Designing a nanobody against a BspA family leucine-rich repeat protein

A tyrosine links two kinds of surface on this target, with leucines and other tyrosines to one side and a cluster of charged residues to the other. All lie in loops of a BspA family leucine-rich repeat surface protein from Prevotellaceae.

The target sequence, which may be a single domain of the protein, is: CSALTKLDVTNFDTRNVTNIGYMFYCCSALTKLDLTNFDTRNVTDMSGMFVGCSALTMLDVTNFDTRNVTDMKLMFYGCSSLTELDLRSFDTSNVIYMDLMFVNCSSLTELDLTNFDTKNVTGMYGMFINCSSLTELDLTSFDTRNVSKMDEMFRNCSSLTELDLTSFDTRNVTEIDDMFSGCSSLTTLHCNDERIRQAYKMSGR

The binder is a nanobody of 114 residues, which starts as: QVQLVESGGGLVQAEGSLRLSCLVSGDTSSFISIGWYRQAPGKQREFVARITIYGLISYADSVRGRFTISKDNSKKTLYLQMGSLQPEDTAVYYCRLHQNRGYWGQGTQVTVSS

Numbering runs sequentially along each chain and follows no antibody scheme. Every structure and every effect on binding here comes from a computed prediction, and none is measured.

In the starting model, the binder's CDR2 lies against target Y22, Y25, V51, L74 and Y77. The linking tyrosine, target Y125, meets binder S33, R50 and H98, while binder R50 and R96 form salt bridges within the target's acidic group of D151, E152 and E175. Each mutant is made from the running best and compared with it.

Looking at I57T/H98R, the predicted binding verdict is favorable. In CDR3, R98 keeps the histidine's contact with target Y125 and turns a hydrogen bond to target D151 into a salt bridge, which suits this acidic surface. In CDR2, I57 has no steady contact, whereas T57 hydrogen bonds to target R155 through backbone. The pose also shifts, with binder Y37 trading target E152 for E175. Neither mutation can be credited alone, and both are carried forward.

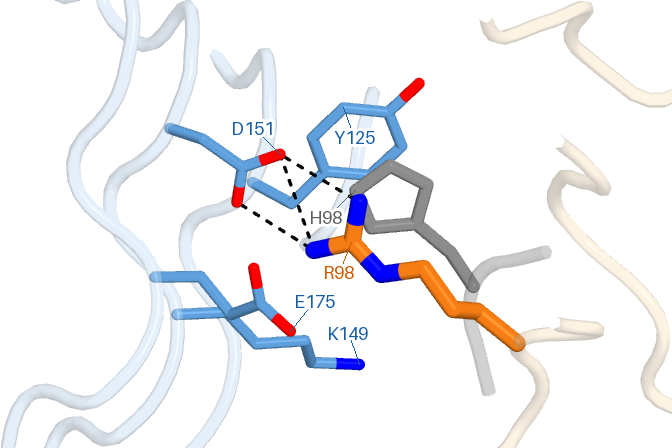
H98R is shown with the old side chain in gray, the new one in orange, and target Y125, K149, D151 and E175 in blue. Here and below, any dashes link polar atoms that lie close in one sampled model; the text counts only contacts that most of the models share.

Binding to the target, given I32Y, is predicted to stay about level. In CDR1, I32 rests against target K73, D99 and Y125. Tyrosine keeps these neighbors, reaches target L100 and hydrogen bonds to D99, while binder R50 gains salt bridges to target E175 and D177. The contacts do not explain why these additions bring no clear gain. I32 stays.

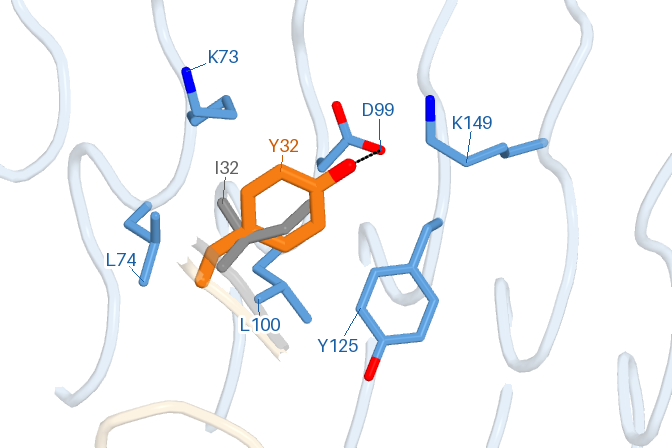
I32Y is shown with target K73, L74, D99, L100, Y125 and K149.

What is modeled in this case is L56S/S58I, and it appears to impair binding severely. In the running best, CDR2 residue L56 lies against target I129, and S58 hydrogen bonds to target E152 and R155. The mutant cannot be placed reliably, so its contacts are unknown. It puts a polar group at a hydrophobic contact and a hydrophobic group at a polar one, and either mismatch could be responsible. Both mutations are dropped.

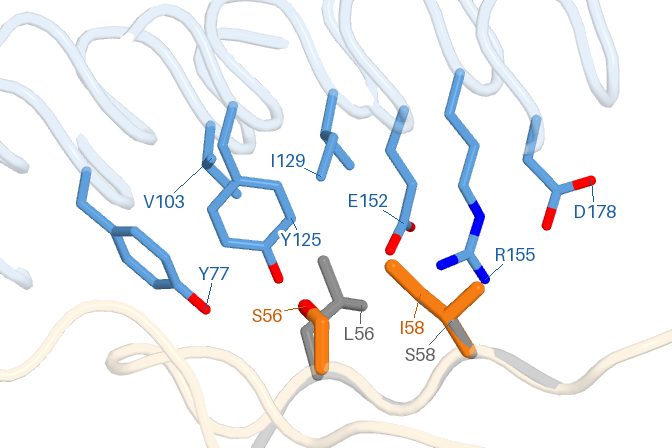
L56S/S58I is laid onto the earlier design's pose, with target Y77, V103, Y125, I129, E152, R155 and D178.

The computed effect of S30E on binding, judged against the running best, is about neutral. S30, in CDR1, only grazes target K73. Glutamate forms a salt bridge with that lysine but also approaches the negative charges of target D45 and D71. Attraction and repulsion plausibly cancel, a reminder to inspect a charged partner's neighbors. S30 is retained.

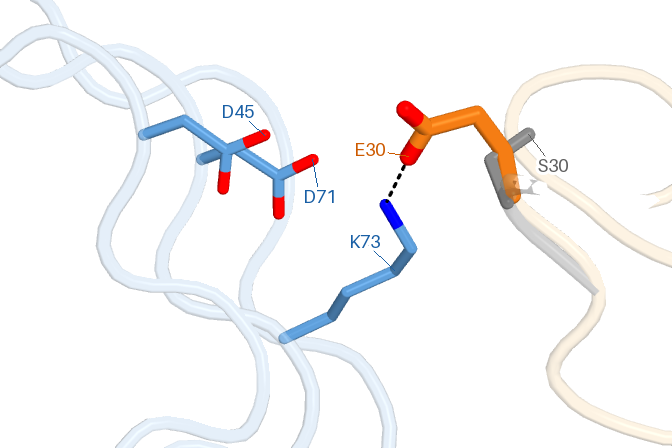
S30E is shown with target D45, D71 and K73.

Y54F makes predicted binding stronger. Either ring at this CDR2 position nestles among target Y22, Y25, V51, L74 and Y77, so the contacts alone do not explain the gain. One reasonable inference is that this aromatic and aliphatic patch offers the hydroxyl too little in return for the water it gives up. F54 joins the running best.

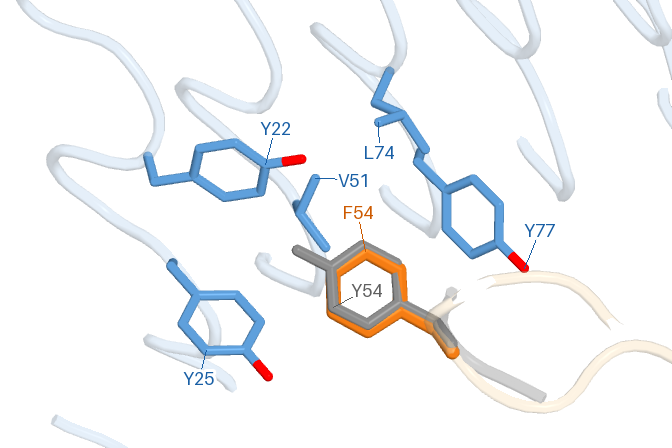
Y54F is shown with target Y22, Y25, V51, L74 and Y77.

For N100V, the predicted binding verdict is strongly unfavorable. In CDR3, N100 hydrogen bonds to target K73 and leans on target Y97. Valine preserves the contact with Y97, but its side chain cannot accept a hydrogen bond. The lost link to the lysine is the likely cost, and N100 stays.

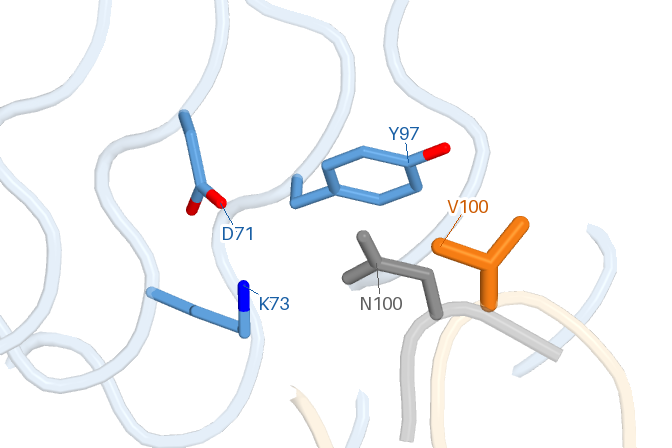
N100V is shown with target D71, K73 and Y97.

Modeled binding, given T52V/F54Y, drops sharply. In CDR2, T52 hydrogen bonds to target Y77 and touches target L100. Valine, similar in shape but lacking the hydroxyl, simply rests against target L74 and Y77. The restored Y54 keeps target Y22 and Y25, with a backbone hydrogen bond to the latter, but leaves V51, L74 and Y77. The pose shifts, and binder I32 loses target D99. Undoing Y54F probably contributes, although the valine's share cannot be separated. Neither mutation is kept.

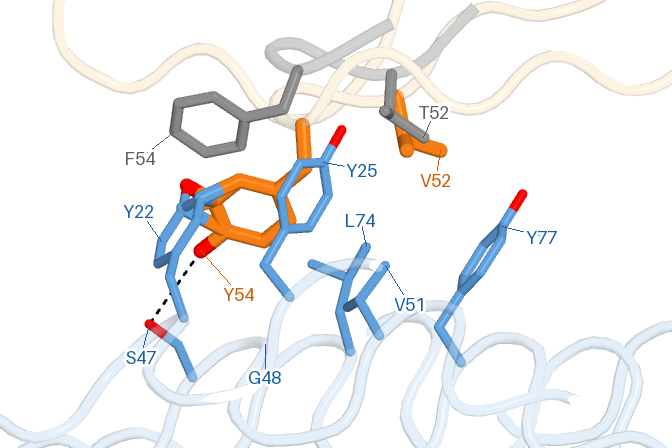
T52V/F54Y is shown with the old binder laid onto the new pose, beside target Y22, Y25, S47, G48, V51, L74 and Y77.

Here the modeled mutant is S33M/S58W, and it appears to weaken binding greatly. In the running best, S33 of CDR1 sits against target Y125, and S58 bonds to target E152 and R155. No dependable pose emerges for the mutant. Both replacements are much larger than serine, so crowding at either site is a plausible cause. The running best is unchanged.

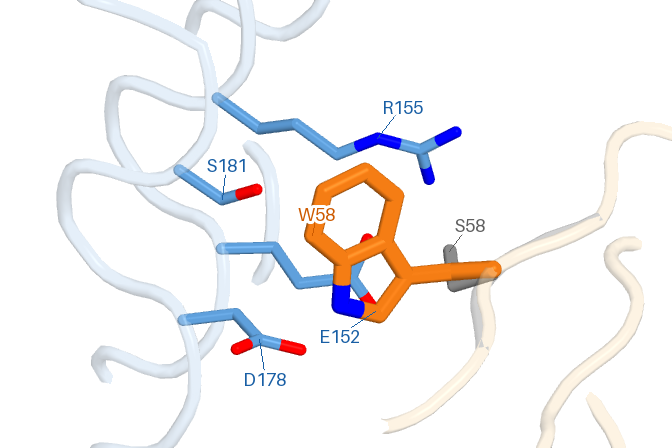
S58W is laid onto the earlier design's pose, with target E152, R155, D178 and S181.

The effect of R50K on predicted binding is a reduction. Like arginine, lysine at this CDR2 position lies along target Y125 and forms salt bridges with target D151 and E152. With the same partners present, the cause is not evident, though arginine's flat guanidinium group may fit the ring and the carboxylates better. R50 remains.

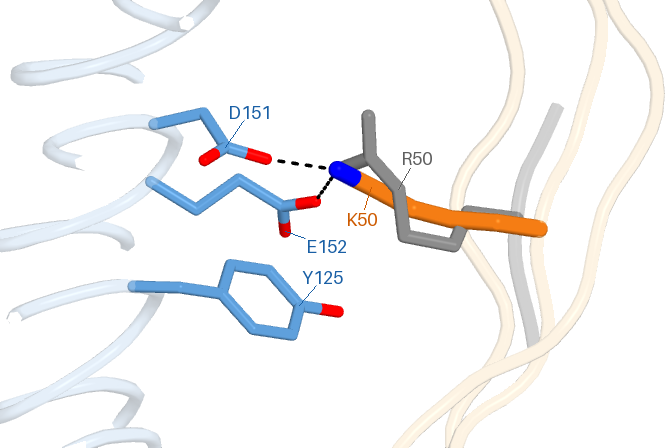
R50K is shown with target Y125, D151 and E152.

F31W/S33A makes computed binding stronger. Both mutations lie in CDR1. F31 has no steady target contact, and W31 merely brushes target Y22, while A33 sits against target Y125 as serine does. Between them, binder I32 gains contact with target L74 and L100, although binder R98 slips off Y125. The pair may help the loop settle onto the target's leucines, but neither mutation is isolated. Both are carried forward.

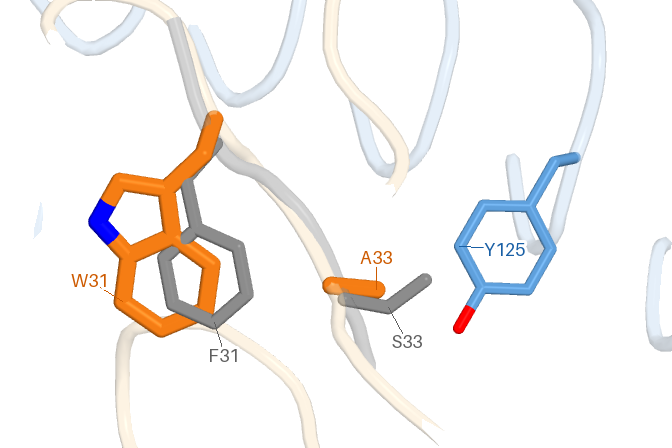
F31W/S33A is shown with target Y125.

Looking at S58N, the modeled verdict on binding is strongly unfavorable. S58 hydrogen bonds to target E152 and R155, and although asparagine is also polar, the mutant has no trustworthy placement. This mutation isolates position 58 and suggests that the small size and geometry of serine matter. That reading also fits the mutants containing S58I and S58W, without clearing their companion mutations. S58 stays.

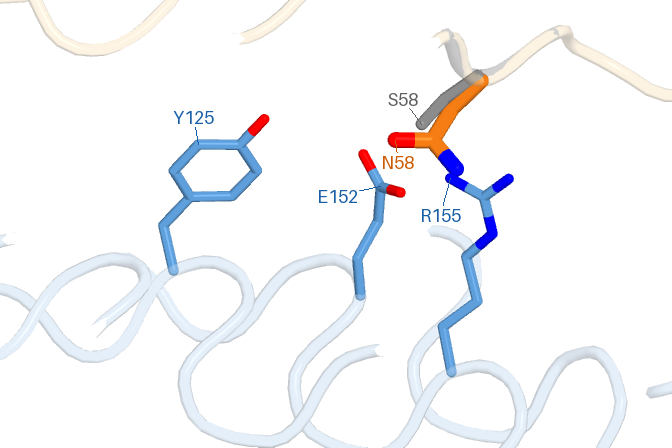
S58N is laid onto the earlier design's pose, with target Y125, E152 and R155.

Predicted binding, given N100V on the running best that now carries W31 and A33, drops steeply. Valine again keeps target Y97 and gives up the hydrogen bond to target K73. This time binder I32 also loses target L74, and binder R98 loses a salt bridge to target E175. A similar result in two backgrounds strengthens the case for the asparagine's hydrogen bond, and N100 is retained.

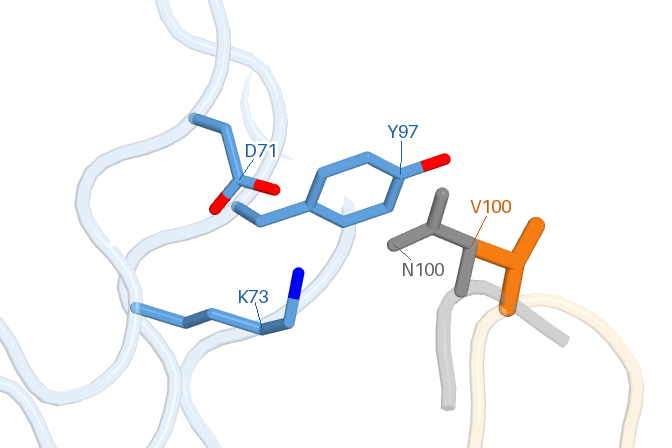
N100V is drawn beside target D71, K73 and Y97.

What is modeled next is R50H/R98K, and it appears to leave binding roughly unaffected. H50 hydrogen bonds to target E152, giving up arginine's salt bridges to target D151 and E152 and its contact with Y125. K98 preserves the salt bridges to target D151 and E175, and lies against target Y125 instead of K149. Elsewhere, framework F47 gains target D177 and D178, while CDR2 loses target I129 and its hydrogen bonds to R155. The gains may offset the losses, and the pair is not adopted.

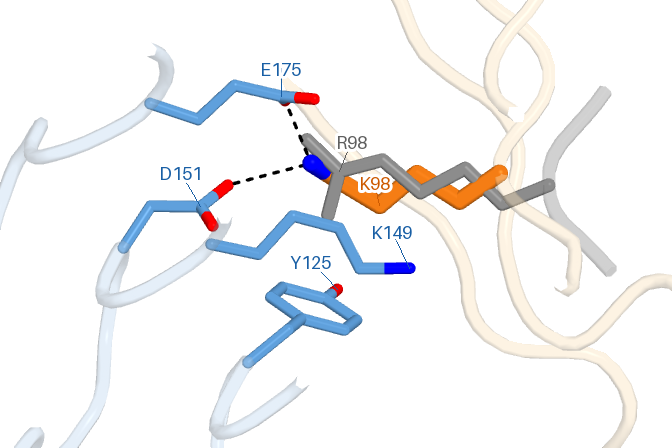
R98K is shown with target Y125, K149, D151 and E175.

The predicted effect of R50S/R96F on binding, judged against the running best, is a large reduction. S50 scarcely reaches target Y125 and E152, so the salt bridges made by R50 disappear. In CDR3, R96 pairs with target E175, whereas F96 finds no steady partner, and binder R98 loses E175 too. Removing two positive charges opposite an acidic cluster is the likely problem, though their shares are unknown. Both arginines stay.

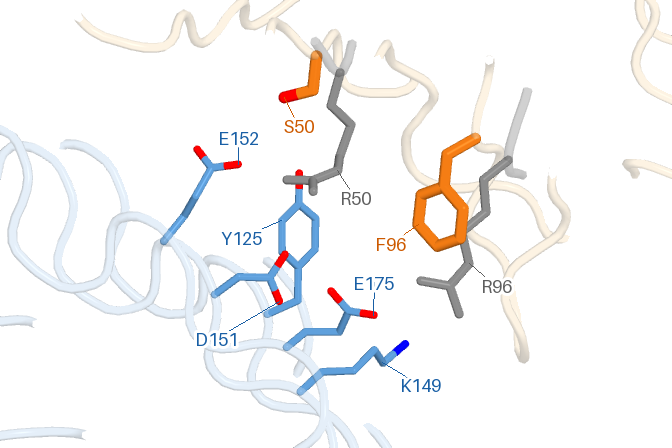
R50S/R96F is shown with target Y125, K149, D151, E152 and E175.

I32L makes modeled binding much weaker. In the running best, I32 fits among target K73, L74, D99, L100 and Y125, but with leucine the complex cannot be predicted with confidence. The isomers differ only in branching, so shape may matter. Yet the larger tyrosine is tolerated in an earlier background, which argues against a simple rule of size or branching and leaves the cause uncertain. I32 is kept.

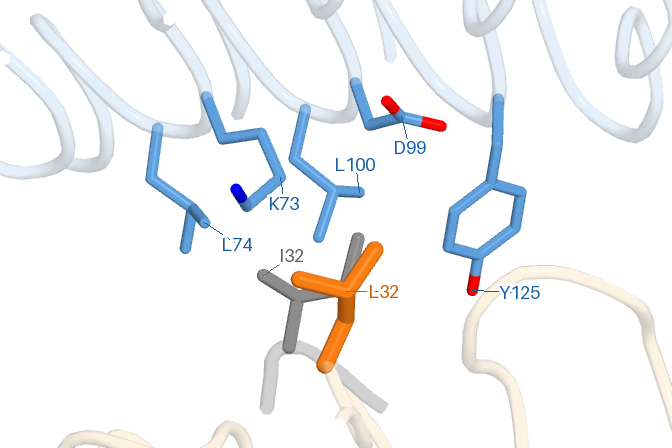
I32L is laid onto the earlier design's pose, with target K73, L74, D99, L100 and Y125.

For G102D, the computed binding verdict is favorable. G102, in CDR3, makes no steady contact, whereas aspartate forms a salt bridge with target K149. Binder R98 also regains target Y125, while framework Y37 loses its hydrogen bond to target E175. Unlike E30 earlier, the new carboxylate reaches a lysine with no close like charge apparent, which may explain the different result. D102 is carried forward.

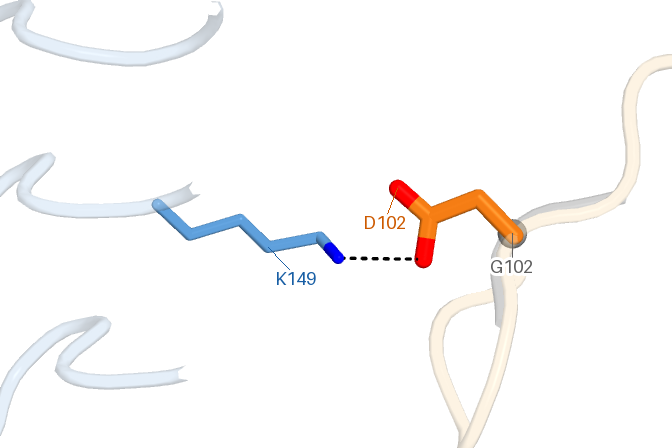
G102D is shown with target K149.

The best design overall carries F31W/S33A/Y54F/I57T/H98R/G102D. It is predicted to bind far better than the start, and its interface is modeled with confidence.

Its sequence is: QVQLVESGGGLVQAEGSLRLSCLVSGDTSSWIAIGWYRQAPGKQREFVARITIFGLTSYADSVRGRFTISKDNSKKTLYLQMGSLQPEDTAVYYCRLRQNRDYWGQGTQVTVSS

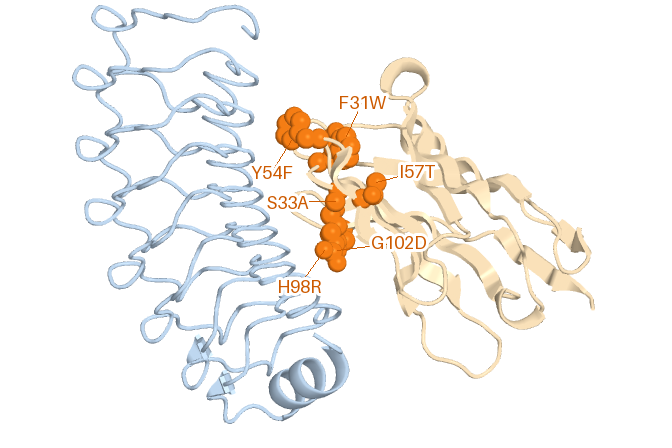
The whole final complex is shown with the target in pale blue, the binder in pale orange, and the side chains that differ from the start as orange spheres.

The predictions favor a binder that matches each part of this site. Opposite target D151, E152 and E175, they favor positive charge, supplied by arginines at binder positions 50, 96 and 98, with arginine preferred to lysine at 50. The patch around target Y22, Y25 and V51 suits phenylalanine at binder 54 better than tyrosine. Between these regions, binder I32 spans the target's leucines and Y125, with a small residue at 33, where alanine is favored in combination with W31.

Around this core, the predictions favor specific polar pairs: binder S58 with target E152 and R155, binder N100 with target K73, binder D102 with target K149 and, less certainly, binder T52 with target Y77 and binder T57 with target R155. An added acid beside the target's own acids brings no expected gain. The changes to avoid, on these predictions, are enlarging S58, replacing the amide of N100 with valine, removing R50 and R96 together, and treating leucine as interchangeable with isoleucine at 32.